Side-chain replacements in a nanobody against a Spirosoma DUF7674 protein

The target is a DUF7674 domain-containing protein from Spirosoma: MEDVIHKTELLSLLINRLPESREEFMGLPQETSIHVTLHLLSEVTVKLAHQHKHLALERCLLTAEEVLINGDKQVSDAFCTVYMYQLSMLMRHRDADSELIHRLLPYGLRTEYQRQLTAGLS

The starting nanobody, numbered sequentially along its chain, is: EVQLVESGGGVVQPGRSLRLSCAASGFPFEKFSMHWVRQAPGKGLEWIGNIIFFGKAYYNPSLKSLVTISRDDSTNTLYLQMNSLRAEDTAIYYCARGFGFGRLASLDYWGKGTLVTVSS

In silico complex, binder last:
């Protein structure tokens, strides 16, 4: 129960877990929706892969998995429809950054990625 | 208010190159992904590509070798470089703000477009 992540906690969680990307998240207005926040997280994920910051990328992906697993329904639904969907679209490009991300996906994110592949993309 | 204004369109001969610009205002441009989309006469919208906040660009695979997207965050300007233009590149070209990679439905603000005509 106390481990559940609500929408009001998402931004502060990301700032605290992701020191390499703190400035990007701190630049968002306080009333920023969780959808905008999760879009930024997907782009931060790509940035870390592009810059070859492997440890920070692993931390980012583990934090993202924490959001998927421990988010309340609103947060986990938005996570799947925004963050995971964005990553799924990225991986269709099969560039070096997307290949690195794919190799490092934690189990929960990998399972959701596979689920989205079989559900089709719109 | 968010504003996106495309420019640089016009009539161009086949085989030539053209650079389109999109001037952005009313939002923190450097924090957003920006997109180019086009619509040929009688056709649907075709996503050209995007450039995300740190400068990495992604392209529609069918156009990848023909276009380059760049951004200048100091002037809030998005660019589309098009090379080896063909008659089928005749279209209205839109810049758009939005999220994601390749999904038109996630684009929340659009410019009015700039017309490019490639004369045969």
């Amino acid at each position: 129960m106390e481990d559940v992540i609500h929408k009001t906690e998402l931004l502060s969680l990301l700032i605290n877990r992701l020191p390499e990307s703190r400035e990007e998240f701190m630049g968002l207005p306080q009333e920023t929706s969780i959808h905008v926040t999760l879009h930024l997280l997907s782009e931060v994920t790509v940035k870390l892969a592009h810059q070859h910051k492997h440890l920070a990328l692993e931390r980012c992906l583990l934090t993202a998995e924490e959001v998927l697993i421990n988010g309340d329904k609103q947060v986990s639904d938005a996570f799947c429809t925004v963050y995971m969907y964005q990553l799924s679209m990225l991986m269709r490009h099969r560039d070096a950054d997307s290949e690195l991300i794919h190799r490092l996906l934690p189990y929960g994110l990998r399972t959701e990625y596979q689920r989205q592949l079989t559900a089709g993309l719109s | 208010e968010v504003q996106l204004v495309e420019s640089g369109g016009g009539v161009v001969q086949p085989g030539r190159s053209l650079r389109l610009s999109c001037a952005a205002s009313g939002f923190p441009f450097e924090k957003f992904s920006m997109h180019w989309v086009r619509q040929a006469p009688g056709k649907g919208l075709e996503w050209i590509g995007n450039i995300i906040f740190f400068g990495k660009a992604y392209y529609n695979p069918s156009l990848k070798s023909l276009v380059t997207i760049s951004r200048d965050d100091s002037t809030n300007t998005l660019y589309l470089q098009m090379n080896s233009l063909r008659a089928e590149d005749t279209a209205i070209y839109y810049c758009a703000r939005g999220f994601g990679f390749g999904r038109l439905a996630s684009l929340d603000y659009w410019g009015k477009g700039t017309l490019v005509t490639v004369s045969s």

All structures and binding outcomes here are computed predictions, and none has been measured.

The first round is F54R, in the binder's CDR2, and the model expects binding to fall sharply. F54 lies against target V46, K47 and H50, whereas the arginine variant cannot be placed reliably. Arginine probably suits this patch poorly, giving up a flat hydrophobic ring and bringing positive charge near K47. The starting design remains the parent sequence.

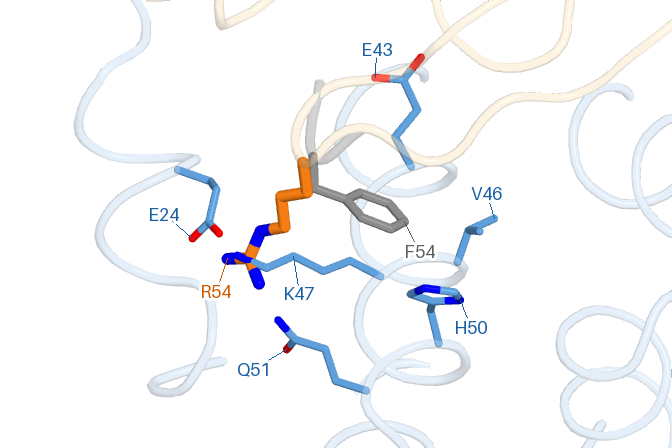
F54R overlaid on the parent's pose, with the old side chain gray, the new one orange, and target residues including V46, K47 and H50 blue. Dashes in these pictures mark polar contacts in a single prediction; the description keeps to bonds found in a majority of the models.

For the Y58L variant, also in CDR2, predicted affinity drops far below that of the parent sequence. Y58 rests on target L90 and H93, and with leucine the binding mode becomes uncertain. Hydrophobicity alone seems insufficient, perhaps because leucine lacks the ring's reach and flat face.

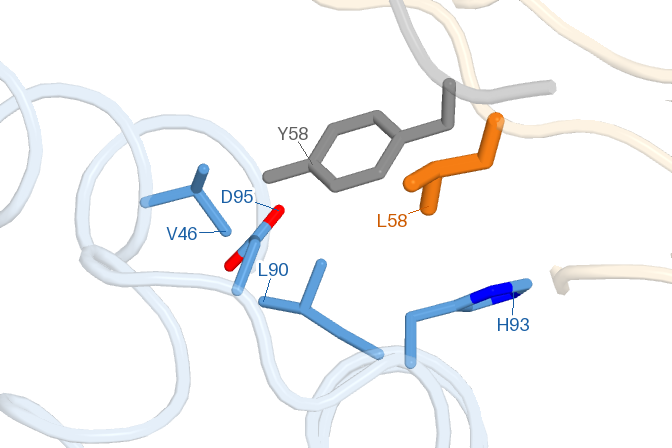
Y58L with target V46, L90, H93 and D95.

R103S, in CDR3, leaves the nanobody about as good a predicted binder. The arginine leans on target Y85, while serine only grazes Y85, Q86 and M89. The long side chain apparently contributes little net binding, but with nothing gained, the parent sequence keeps R103.

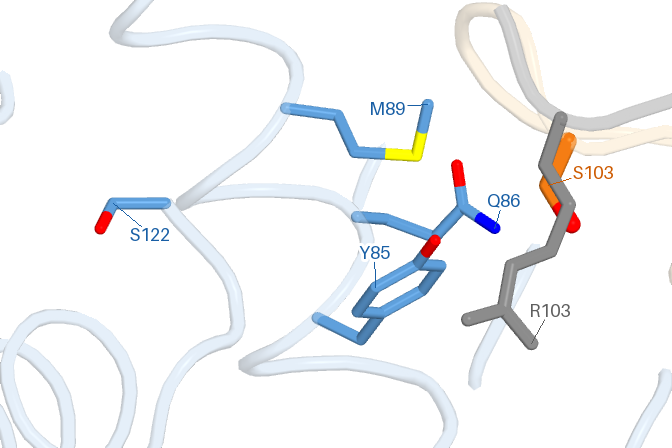
R103S with target Y85, Q86, M89 and S122.

When K56R is introduced into CDR2, modelled binding declines. K56 forms salt bridges with target D95 and D97, and the arginine variant has no dependable placement. Since the charge is preserved, the likely difficulty is fitting a broader guanidinium group, with its different hydrogen-bond geometry, against these aspartates. Lysine stays.

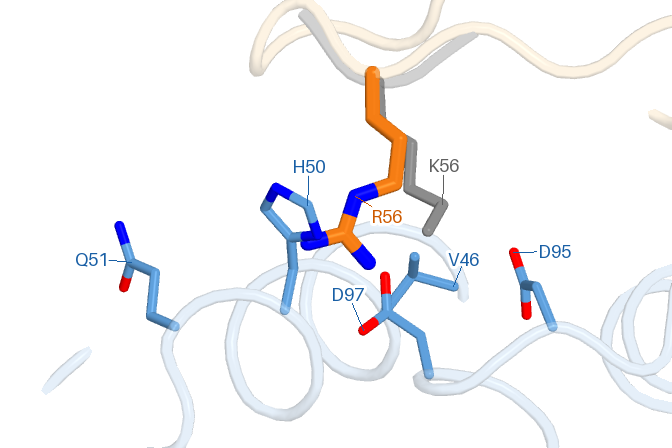
K56R overlaid on the parent's pose, near target H50, D95 and D97.

The next replacement, Y58F, is a predicted step back from the parent sequence. Phenylalanine retains the ring that meets target L90 and H93, yet the model cannot settle on a complex. The loss is milder than with leucine, suggesting that both ring and hydroxyl matter, though the parent's contacts do not reveal the hydroxyl's role.

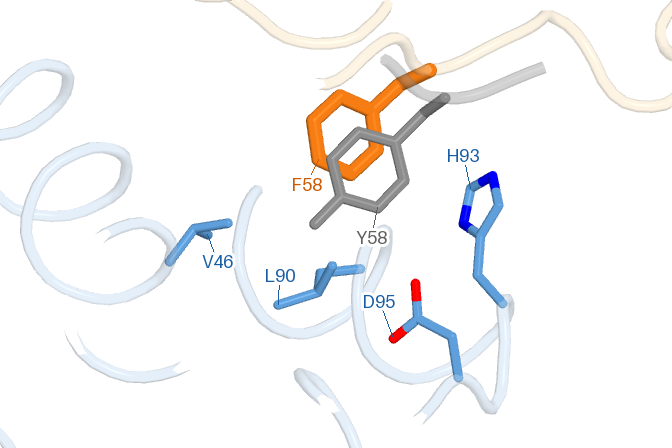
Y58F with target V46, L90, H93 and D95.

My read on F54D is a large loss in predicted affinity. No convincing arrangement replaces the ring's packing against target V46, K47 and H50. Aspartate might in principle pair with K47, but both charges have now fared badly here, so the site probably wants nonpolar surface against the valine and the lysine's aliphatic stem.

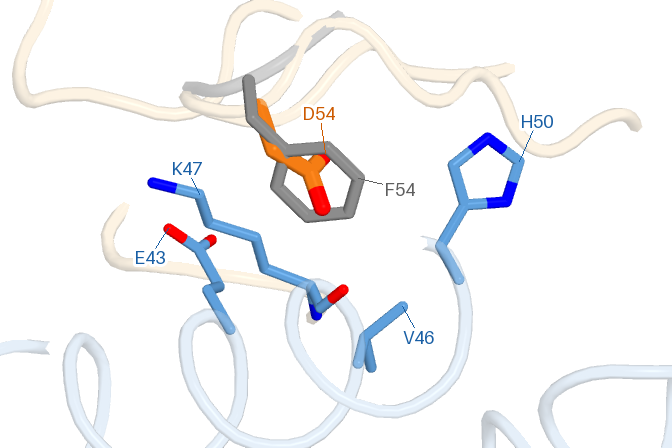
F54D overlaid on the parent's pose, near target E43, V46, K47 and H50.

For F53Y, in CDR2, the model expects binding to rise. F53 sits among target E24, L40, E43, V44 and K47. Tyrosine keeps that packing, apart from V44, and adds a hydrogen bond to E24. The gain plausibly comes from giving a neighbouring carboxylate a donor while preserving the ring. Y53 enters the parent sequence.

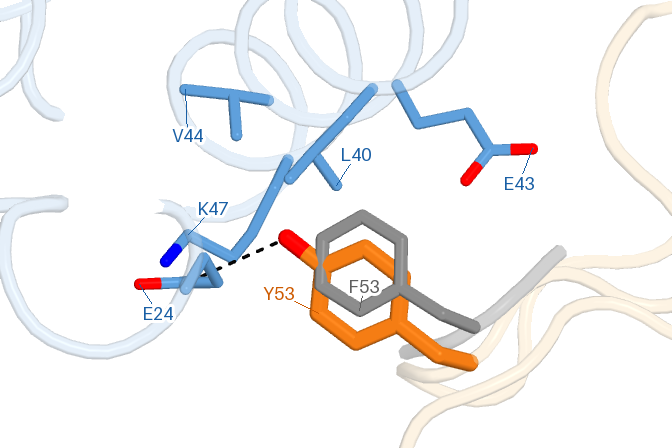
F53Y with target E24, L40, E43, V44 and K47.

For the Y58N variant, computed affinity falls steeply relative to the new parent sequence. Where tyrosine reaches target L90 and H93, asparagine gives no trustworthy complex. A short polar group seems no better a stand-in than leucine, consistent with a need for the whole tyrosine side chain.

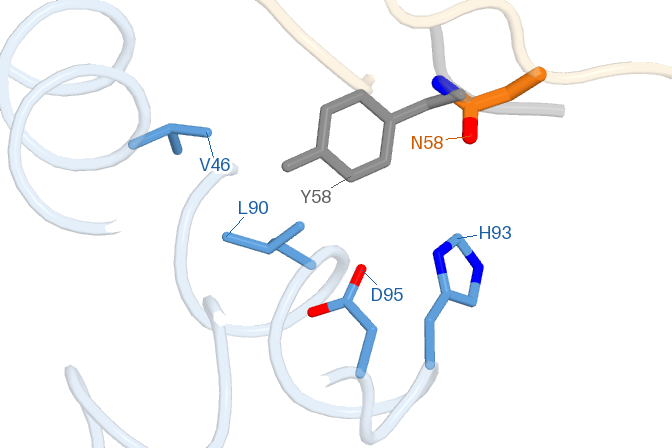
Y58N with target V46, L90, H93 and D95.

I52P, in CDR2, makes the nanobody a stronger predicted binder. Proline touches target E43 just as isoleucine does, and the differences appear elsewhere. Binder Y58 leaves target L90 and H93 and hydrogen-bonds to D97, the binder's framework residue P61 meets target H93, and binder F99 picks up target L40. A backbone hydrogen bond from binder G100 to target Q86 is lost. Proline's restricted backbone may shape CDR2 so that the nanobody seats differently, although no single new contact can take the credit. P52 is carried forward.

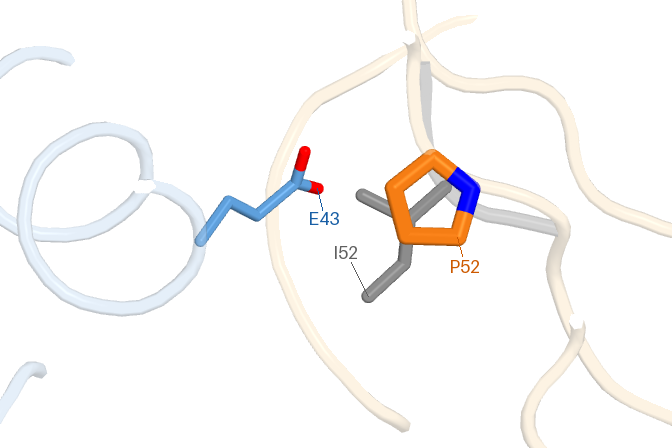
I52P with target E43.

When S33N is introduced into CDR1, predicted binding declines sharply. Serine and asparagine both hydrogen-bond to target E43, but in the variant binder P52 and F99 lose contact with that glutamate. F99 also leaves target L40, while binder Y58 regains target L90. The larger amide may keep its bond at the cost of displacing the packing around it, and serine is retained.

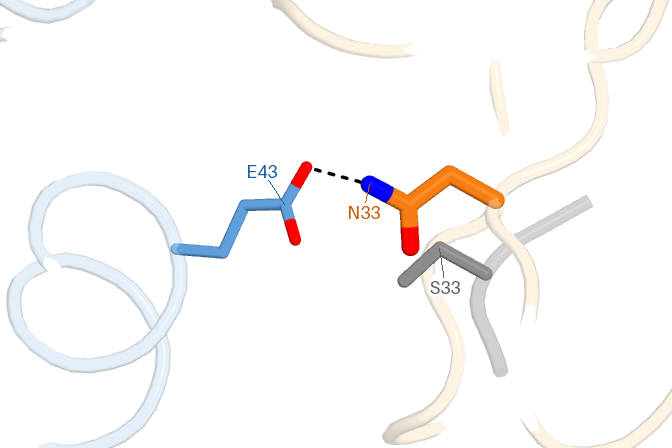
S33N with target E43.

The round with F99Y, in CDR3, comes out as a regression in modelled binding. F99 contacts target H39, L40 and E43, and tyrosine exchanges L40 for V36. Elsewhere, binder P52 separates from target E43, and binder R103 from target H39 and Y85. Unlike at position 53, the added hydroxyl finds no hydrogen-bond partner on the target, and accommodating it may shift the loop. F99 stays.

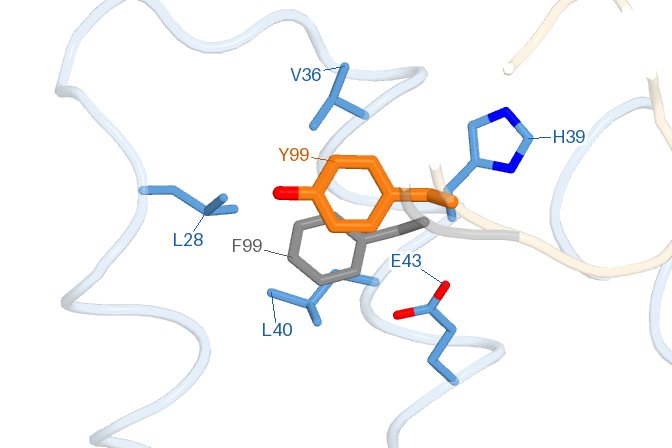
F99Y with target L28, V36, H39, L40 and E43.

I read the prediction for F101Q, in CDR3, as a heavy loss of affinity. F101 nestles against target S42, E43, V46 and L90 while its backbone hydrogen-bonds to target Q86. With glutamine the complex is poorly defined. A flexible polar amide is presumably a poor cover for the valine and leucine.

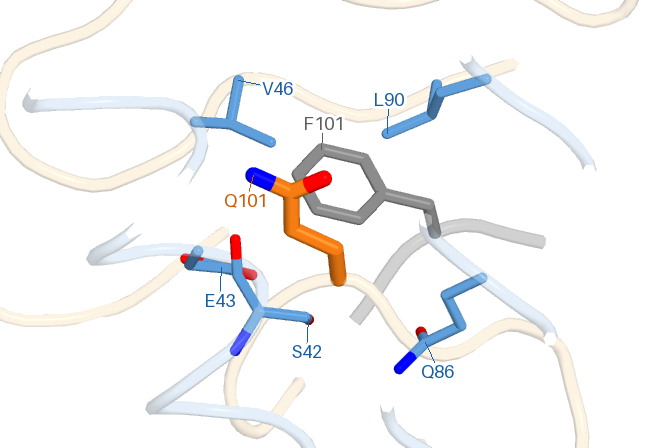
F101Q overlaid on the parent's pose, near target S42, E43, V46, Q86 and L90.

For F54V, the model expects binding to fall a long way. In this parent sequence F54 spans target E43, V46, K47 and H50, and the valine variant finds no reliable seat. Valine is nonpolar, so charge alone is unlikely to explain the losses at this position. All the replacements tried here remove a broad ring that can bridge successive helical turns.

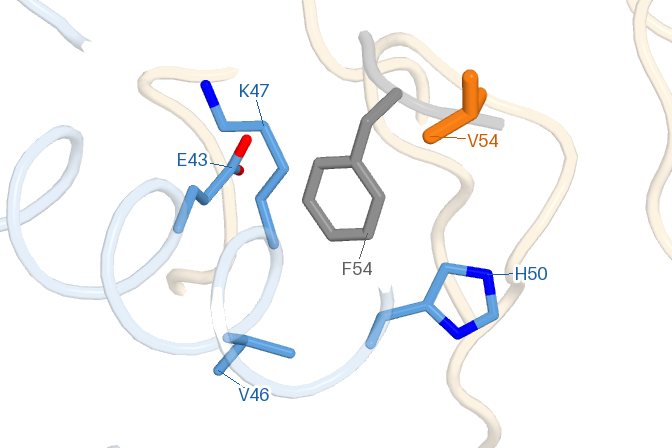
F54V overlaid on the parent's pose, near target E43, V46, K47 and H50.

For the F101V variant, expected affinity is far lower than the parent's. Its placement is too uncertain to assign contacts, but a short, branched side chain probably cannot fill the space that phenylalanine occupies between target S42, V46 and L90.

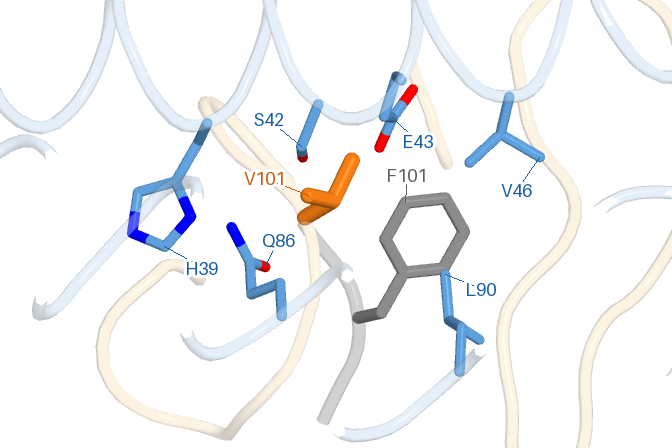
F101V overlaid on the parent's pose, with target residues including S42, V46 and L90.

F101M leaves the nanobody a much weaker predicted binder. Methionine is hydrophobic and longer than valine, yet it too yields no credible complex. Taken with glutamine and valine, this suggests that the surface around target V46 and L90 needs the ring's rigid, flat bulk. The parent sequence keeps F101.

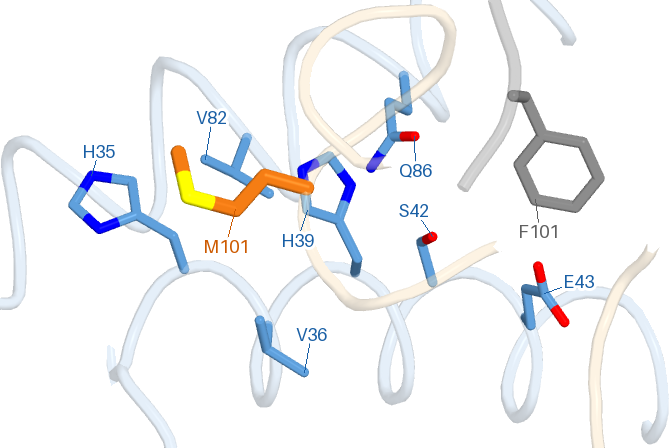
F101M overlaid on the parent's pose, with target residues including H39, S42, E43 and Q86.

When S106G is introduced into CDR3, computed binding weakens. Serine rests against target H39, which glycine hardly reaches. Binder P52, F99 and F101 also lose their respective contacts with target E43, L40 and S42, although binder Y58 gains target L90 and D95. Removing the side chain may both take away a support and loosen the loop, and the replacement is dropped.

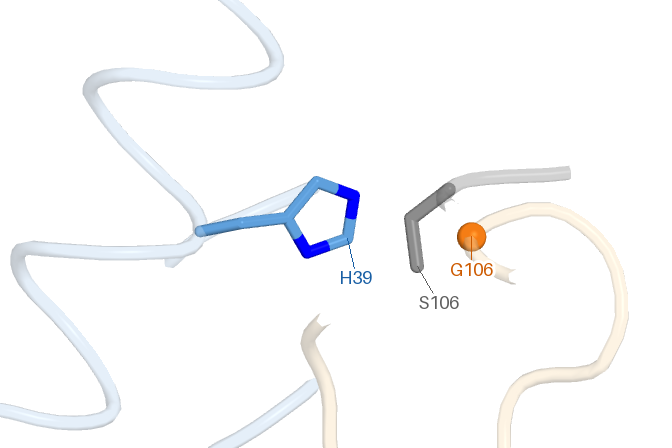
S106G with target H39.

The replacement P52D registers as a large setback in predicted binding. Proline lies against target E43, and the aspartate variant cannot be positioned with any certainty. Repulsion between carboxylates is a likely cause, along with the loss of proline's constraint. Isoleucine and proline, which both fit here, are nonpolar.

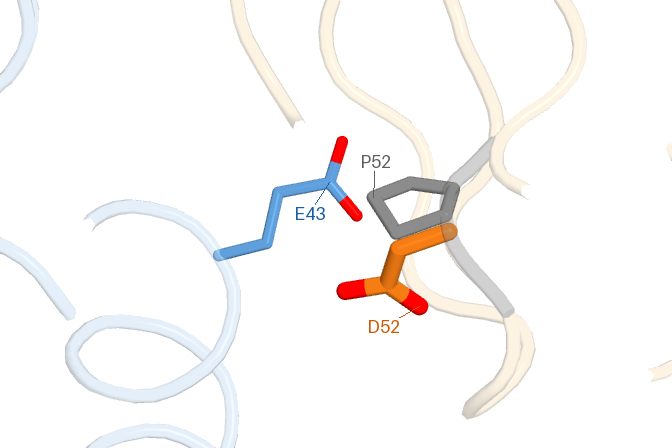
P52D overlaid on the parent's pose, near target E43.

My read on S106I is a gain in predicted affinity. Where serine meets only target H39, isoleucine covers H35, V36 and H39. Binder F99 moves from target L40 onto L28 and V36, and the backbone of binder L104 gains a hydrogen bond to target H39. Binder P52 loses its contact with target E43, and binder Y58 its bond to target D97. The order of glycine, serine and isoleucine suggests that more nonpolar bulk suits this stretch of helix. I106 is kept.

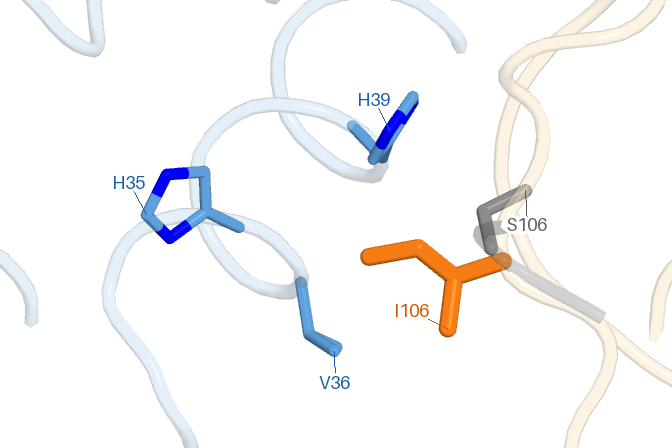
S106I with target H35, V36 and H39.

The best design of the series combines I52P, F53Y and S106I. It has a confidently modelled interface and ranks far above the start in predicted binding. Its sequence is: EVQLVESGGGVVQPGRSLRLSCAASGFPFEKFSMHWVRQAPGKGLEWIGNIPYFGKAYYNPSLKSLVTISRDDSTNTLYLQMNSLRAEDTAIYYCARGFGFGRLAILDYWGKGTLVTVSS

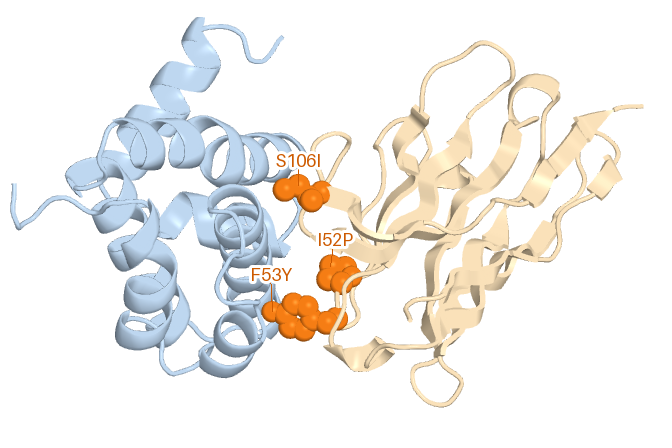
The final complex, with the target pale blue, the binder pale orange, and side chains that differ from the start as orange spheres.

Against this largely helical site, the predictions favor aromatic packing supported by well-placed polar groups. The binder needs phenylalanine at 54, against target V46, K47 and H50, and at 101, against target E43, V46 and L90. Tyrosine is preferred at 53, where it bonds to target E24, but phenylalanine at 99. Tyrosine also outperforms everything tried at 58, although its partners shift between designs, ending with target V46, so the reason is less clear.

Around those rings, the model favors a small serine at binder position 33 to bond with target E43, proline at 52, lysine at 56 for target D95 and D97, and a hydrophobic isoleucine at 106 over target H35, V36 and H39. Binder position 103 appears tolerant, at least of serine. The changes to avoid are trading the rings for smaller, flexible or charged side chains, placing extra bulk at 33 or an acid at 52 beside target E43, and putting glycine at 106. Even conservative replacements need checking, since K56R, Y58F and F99Y all lower predicted binding.